The surface this binder covers combines β-strands, rich in isoleucine, with flanking helices and loops that mix hydrophobic and charged side chains. It belongs to a deoxynucleoside kinase domain-containing protein from *Tetrabaena socialis*.

Target sequence: MPDGGDDGILQLYYKSKLEYALAFQASVIISRITQLLVLMREYPGSIIIAERSPSSGDIFARQLMTEGIMTPVQCALHNQWIRMSEEVIKTAGIIYLRVSPEKCMERIGKRGRNGESLIEASLIQDLHAFHDDYIDNMEAKGYRVLRLDGDADANSTLPINLTRVQQFISKRPSIEVAEL

Starting binder, 68 residues: MENLSLAELIAEVIERQKDGSIVVIQVPPRSEEEIRRAEELLREVAERLDKGIRVIIVTPDGEVRVYR

Here is the predicted structure of the unmutated complex.
Amino acid sequence: MPDGGDDGILQLYYKSKLEYALAFQASVIISRITQLLVLMREYPGSIIIAERSPSSGDIFARQLMTEGIMTPVQCALHNQWIRMSEEVIKTAGIIYLRVSPEKCMERIGKRGRNGESLIEASLIQDLHAFHDDYIDNMEAKGYRVLRLDGDADANSTLPINLTRVQQFISKRPSIEVAEL
Amino acid sequence: MENLSLAELIAEVIERQKDGSIVVIQVPPRSEEEIRRAEELLREVAERLDKGIRVIIVTPDGEVRVYR
């Protein structure tokens, strides 16, 4: 029983990361899958734009392993859950708004918010590398990927990014027949 | 869960995936300002898409916004 009073799984994770990391990751995966399933049921024929797919959990499991919070065996079990989620929820395309670790650190400010938002530079670099690897893997699996430059000034890139995203979303995957 | 078990919900959605599309936006860790800018981009895209295309945006917090 994960009862440290009235705490939810996130608070338990922050109290004892080693003990609750795998359970917390499982709850995130289940929540993401359930929300998308409900939306697909409620809004058939819609285009759903979600920040983070269930399979993006690969990134965070890898980060937790790098931090020594999850073991390689726990990470492998978590990744098996991710593979199962890919059988249930099919992603039609991925938009990757890439920000370099250098630009990310510049924009966050080195002080960050106290406590929760303090991040070591090495962790930021690892997370960005893990995101790049994740996107490369998804592209290698055949997913459509649109890469946007997140390092550039937002005001100067907005019109171009709007057009590229609109075109990307408007294109349909092939419907089972190769196009000429 | 609601009245349906997770397995029943999954089975129903699999039958309906033929009609819908899920697009994922993946972003590395970023500042609060970058989060706000990404949300503005998504809102602008939803407003520019054809009225015959329903767009649903799910934020990192799990908020759902429906556009027509």

All structures are computer predictions, and all outcomes are calculated from their interfaces rather than measured. Each mutant is made from, and compared with, the template, the best binder so far. The first template has no reliable position on the target.

## Leu6Phe and Ile56Asp

With Leu6Phe in the binder's first helix and Ile56Asp in its second strand, the modelled interface deteriorates. Neither template nor mutant docks reliably, so contacts cannot explain the result.

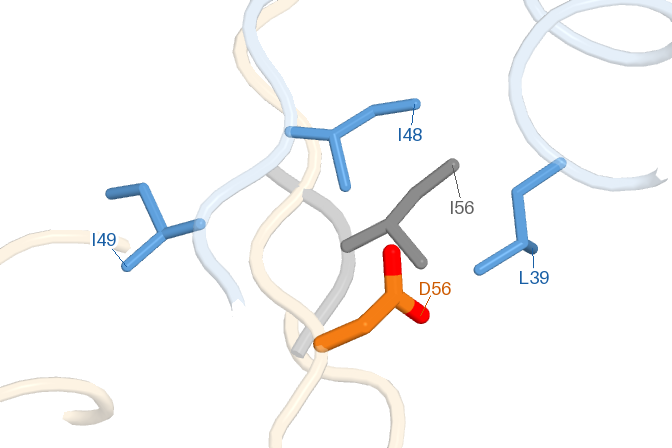
Ile56Asp near target Leu39, Ile48 and Ile49, with the old binder laid onto the new pose (old side chain gray, new orange, target blue). Only one of the repeated predictions is pictured each time, with dashes for its possible hydrogen bonds; the text goes by what most predictions agree on, which may be fewer bonds.

## Glu32Lys and Ile56Gln

Pairing Glu32Lys, in the second helix, with Ile56Gln is computed to be unfavorable. The pose remains uncertain. Both polar replacements of Ile56 accompany a decline, suggesting a need for hydrophobicity there, though neither is tested alone.

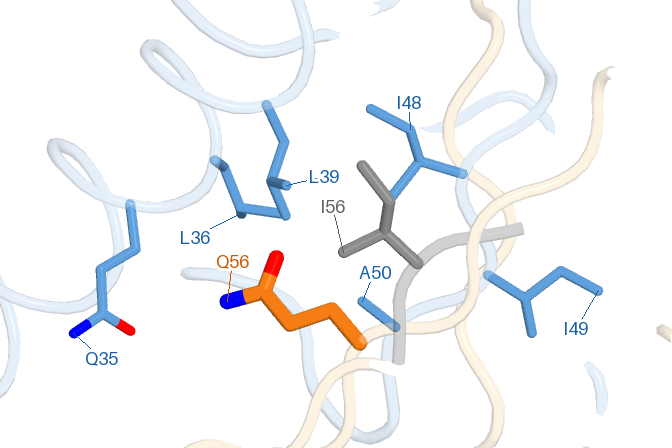
Ile56Gln near target Gln35, Leu39 and Ile48, with the old binder laid onto the new pose.

## Glu2Leu and Leu9Phe

Glu2Leu and Leu9Phe leave the modelled interface about as good as before. Phe9, in the first helix, rests against target Leu37, while Leu2 finds no lasting partner. The template is kept.

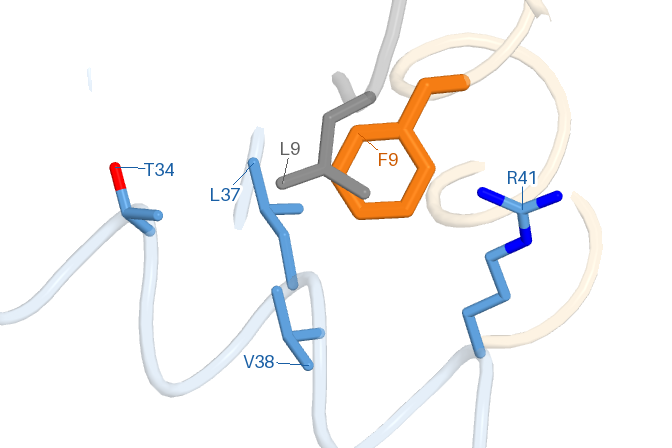
Leu9Phe beside target Thr34, Leu37, Val38 and Arg41.

## Ile57Leu

Ile57Leu, in the second strand, is computed to be neutral. It merely moves a branch in a hydrophobic side chain, and the binder's placement stays unresolved.

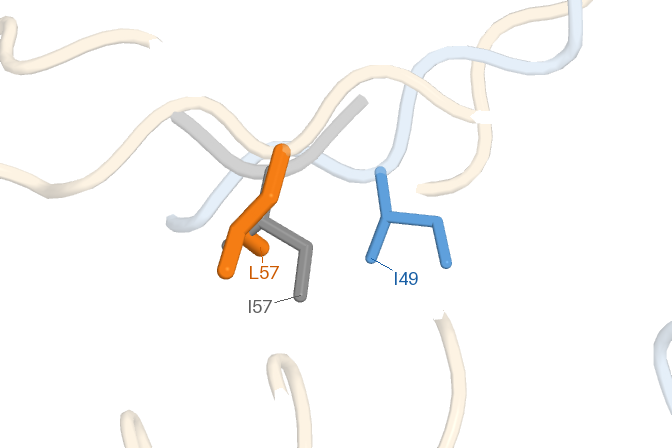
Ile57Leu near target Ile49.

## Ser21Lys and Gln26Glu

When Ser21Lys and Gln26Glu enter the first strand, the modelled interface improves, and this mutant becomes the template. A defined pose emerges, with that strand pairing on both sides with the target, as in a shared β-sheet.

Lys21 makes main-chain hydrogen bonds with target Ser46 and Ile48, touches Ala92, and bonds to the backbone of Ile169 and Lys171. Glu26 pairs with the backbone of target Ile95 and Leu97 and lies against Tyr134 and Ile135. The two may anchor the strand's ends, but their contributions cannot be separated.

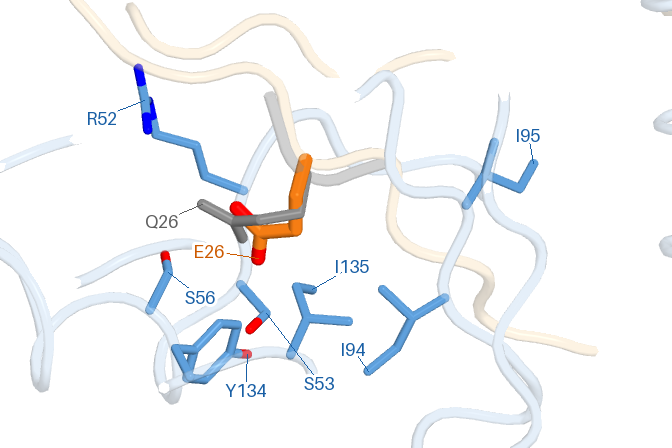
Gln26Glu among target Arg52, Ser53, Ser56, Ile95, Tyr134 and Ile135.

## Ile25Met and Glu33Gly

Combining Ile25Met with Glu33Gly makes little difference to the modelled interface, and neither is kept. Met25 preserves the first strand's backbone bonds to target Ala50 and Arg52 and its packing against Ile95, exchanging Glu51 for Leu97. In the second helix, Gly33 gives up the glutamate's contact with target Arg107.

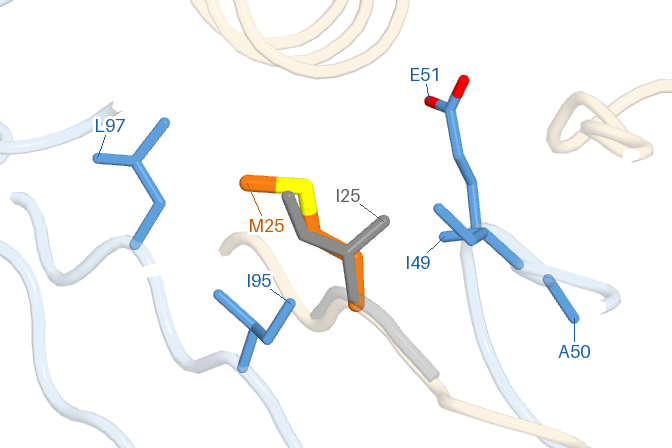
Ile25Met beside target Ala50, Glu51, Ile95 and Leu97.

## Val23Tyr

Val23Tyr is computed to be favorable and joins the template. Valine at this first-strand position touches target Ile95. Tyrosine instead reaches Ile47, Ala92, Gly93, Phe168 and Ile169, and hydrogen-bonds to the backbone of Ile169. Main-chain pairing with target Ile48 and Ala50 persists, although binder Lys21 and Gln17 lose some contacts. The ring probably fills a hydrophobic recess too large for valine, with its hydroxyl finding a polar partner.

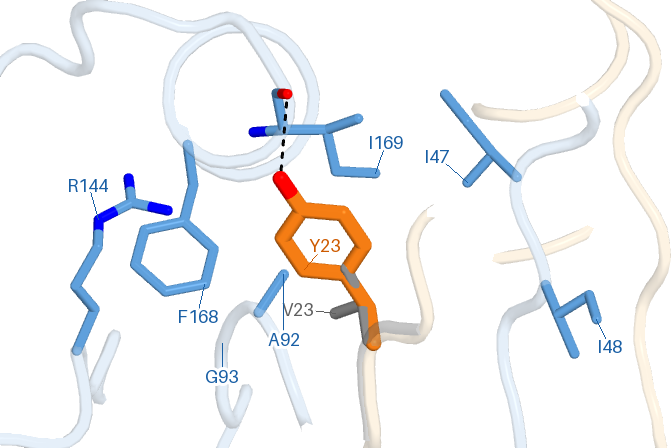
Val23Tyr among target Ile47, Ala92, Gly93, Phe168 and Ile169.

## Val24Gln

The modelled interface deteriorates with Val24Gln, also in the first strand. Valine packs against target Arg52, Ser53 and Thr91. Glutamine trades Arg52 for Ile94, retains the backbone pairing with Gly93 and Ile95, and adds hydrogen bonds to Ser53 and Tyr134. These may not repay the cost of removing an amide from water and losing a β-branched residue that favors strands.

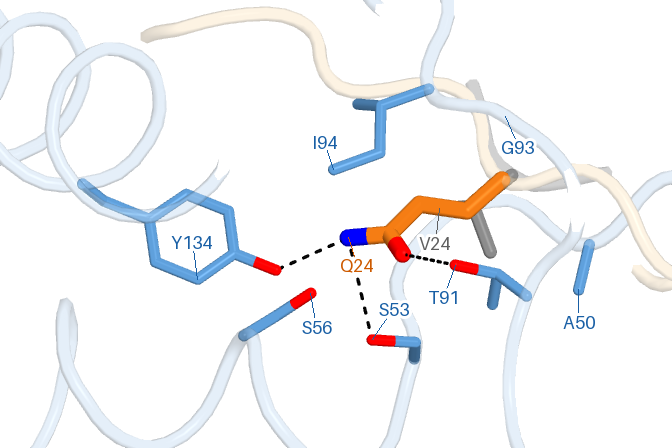
Val24Gln beside target Ser53, Thr91, Ile94 and Tyr134.

## Val58Tyr and Thr59Ser

In the second strand, Val58Tyr with Thr59Ser is computed to be roughly neutral, so the template stands. Tyr58 keeps valine's backbone bonds with target Ile49 and Glu51 and adds packing against Gln35, Leu39 and Ala50. Ser59, like threonine, only grazes target Glu51. Losses elsewhere, including binder Gly62's bond to target Gln35, may offset the gains.

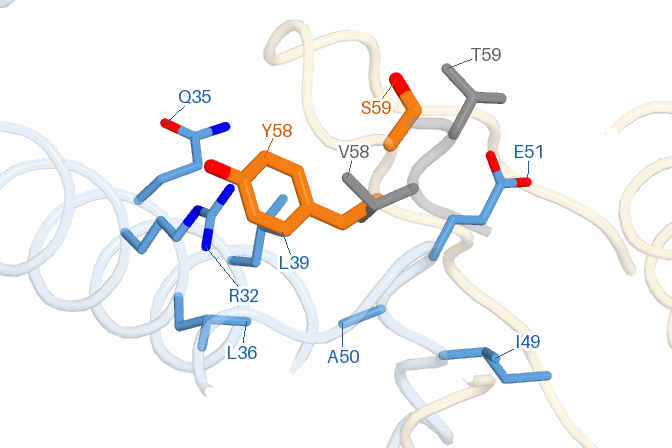
Val58Tyr and Thr59Ser near target Gln35, Leu39, Ala50 and Glu51.

## Ile22Tyr and Arg54Lys

Ile22Tyr together with Arg54Lys proves unfavorable in the computation. Ile22, in the first strand, lies against target Met40 and Ile48; tyrosine extends this to Leu36, Ile89 and Thr91. In the loop before the second strand, Lys54 keeps arginine's contact with target Tyr43 but loses Ser46. Crowding by the ring or the reduced loop contact could be responsible.

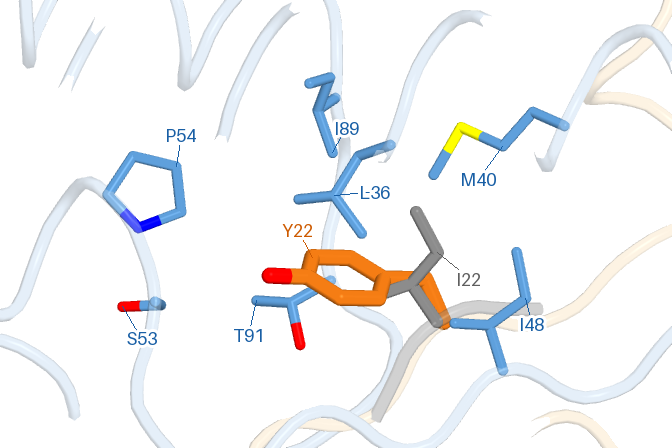
Ile22Tyr among target Leu36, Met40, Ile48, Ile89 and Thr91.

## Asp19Ala and Leu49Phe

The modelled interface holds steady under Asp19Ala and Leu49Phe, and both are dropped. Position 19, in the first helix, only brushes the target near Gly45 with either side chain. In the second helix, Phe49 exchanges leucine's contact with target Gln166 for Ile47 and Ile169, a sensible hydrophobic match without evident advantage.

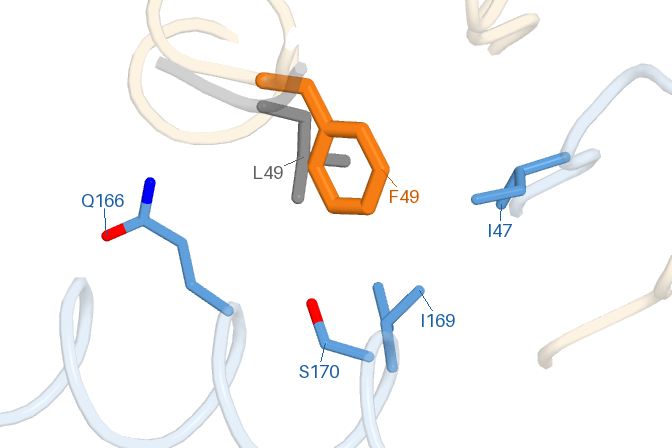
Leu49Phe near target Ile47, Gln166 and Ile169.

## Ile22Lys and Val55Thr

Ile22Lys and Val55Thr make the modelled interface deteriorate sharply. The binder no longer docks reliably. Val55, in the second strand, has little contact with target Ile47 and Ile49, so the likelier cause is a charge replacing Ile22 against target Met40 and Ile48. With the tyrosine result, this suggests that position 22 prefers a compact hydrophobe, although neither replacement is isolated.

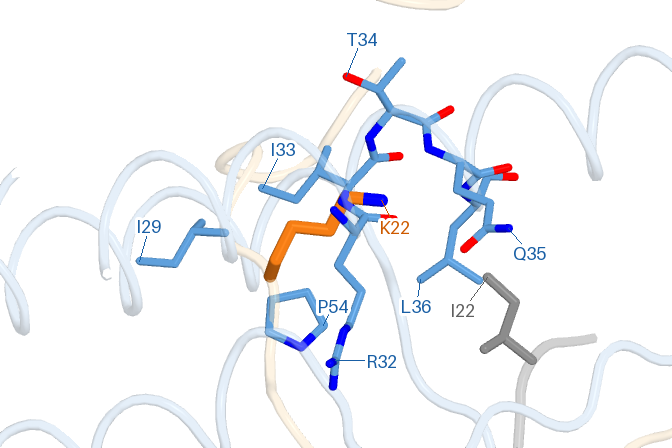
Ile22Lys laid onto the template's pose, with target Arg32, Ile33, Leu36 and Pro54.

## Glu34Asp and Pro60Glu

The computation finds Glu34Asp with Pro60Glu favorable, and both are carried forward. In the second helix, the shorter Asp34 retains the salt bridge to target Arg107 and the contact with Val99. Pro60, in the loop after the second strand, simply rests on target Glu51. Glu60 forms a salt bridge with target Arg52 and uses its backbone to bond to Arg32 and Glu51. These links plausibly outweigh repulsion from Glu51, though Asp34 may share the credit.

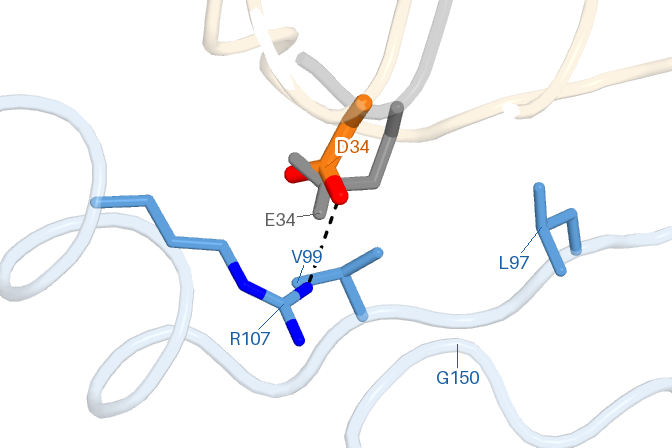
Glu34Asp beside target Leu97, Val99, Arg107 and Gly150.

## Pro28Thr

Pro28Thr, just beyond the first strand, leaves the modelled interface essentially level and is not kept. Proline packs against target Tyr96, Arg98, Val99, His128 and His131. Threonine retains only the Tyr96 and His128 packing but bonds to the backbone of Leu97 and Val99, apparently an even trade, while binder Glu33 loses its salt bridge to target Arg107.

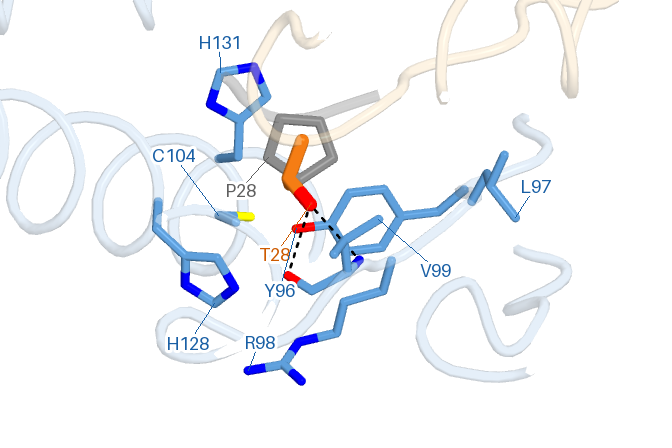
Pro28Thr near target Tyr96, Leu97, Val99, His128 and His131.

## Val13Ala and Glu40Arg

With Val13Ala and Glu40Arg, the modelled interface improves, giving a new template. In the first helix, Ala13 loses valine's contact with target Leu37 but stays against Met40, which binder Arg16 now also touches. In the second helix, Arg40 keeps the contact with target Leu158 and adds a hydrogen bond to Asn155. Either that bond or closer seating of the first helix could explain the gain.

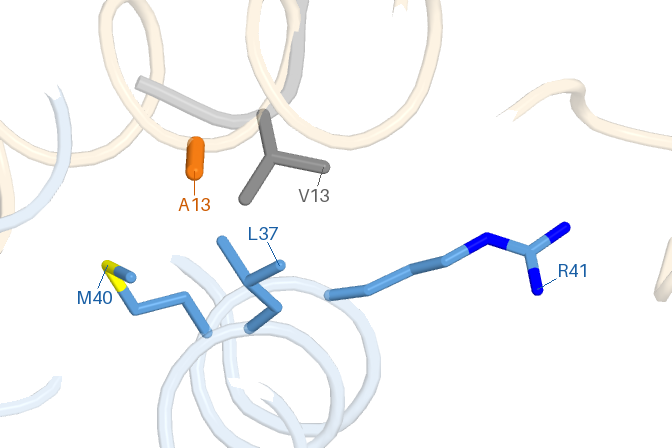
Val13Ala beside target Leu37, Met40 and Arg41.

## What the target wants

The best design overall carries Val13Ala, Ser21Lys, Val23Tyr, Gln26Glu, Glu34Asp, Glu40Arg and Pro60Glu. Its modelled interface is confidently placed and far better than the starting one.

Final binder: MENLSLAELIAEAIERQKDGKIYVIEVPPRSEEDIRRAERLLREVAERLDKGIRVIIVTEDGEVRVYR

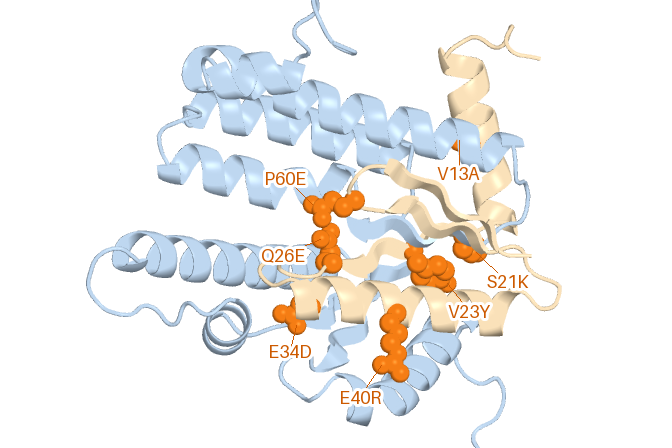
The final complex, with the target pale blue, the binder pale orange and the mutated side chains as orange spheres.

The predictions favor a binder whose strands, at positions 21–26 and 56–58, pair with the target's backbone. They favor compact hydrophobes at 22 and 24, tyrosine at 23 toward target Phe168 and Ile169, and probably a hydrophobe at 56, where isoleucine meets target Leu39, Tyr43 and Ile48. Binder Leu41, Val45 and Leu49 cover the target helix running through Leu158, Leu162 and Ile169.

Around this core, the favored design places acids at 26 and 60 against target Arg52, and at 34 against Arg107. It also has lysine at 21, alanine at 13 and arginine at 40. All these come from paired mutations, so their individual value is uncertain.

The predictions discourage glutamine at 24 and, less conclusively, charge or bulk at 22 and polar residues at 56. Extra contacts alone are an unreliable guide to a better modelled interface.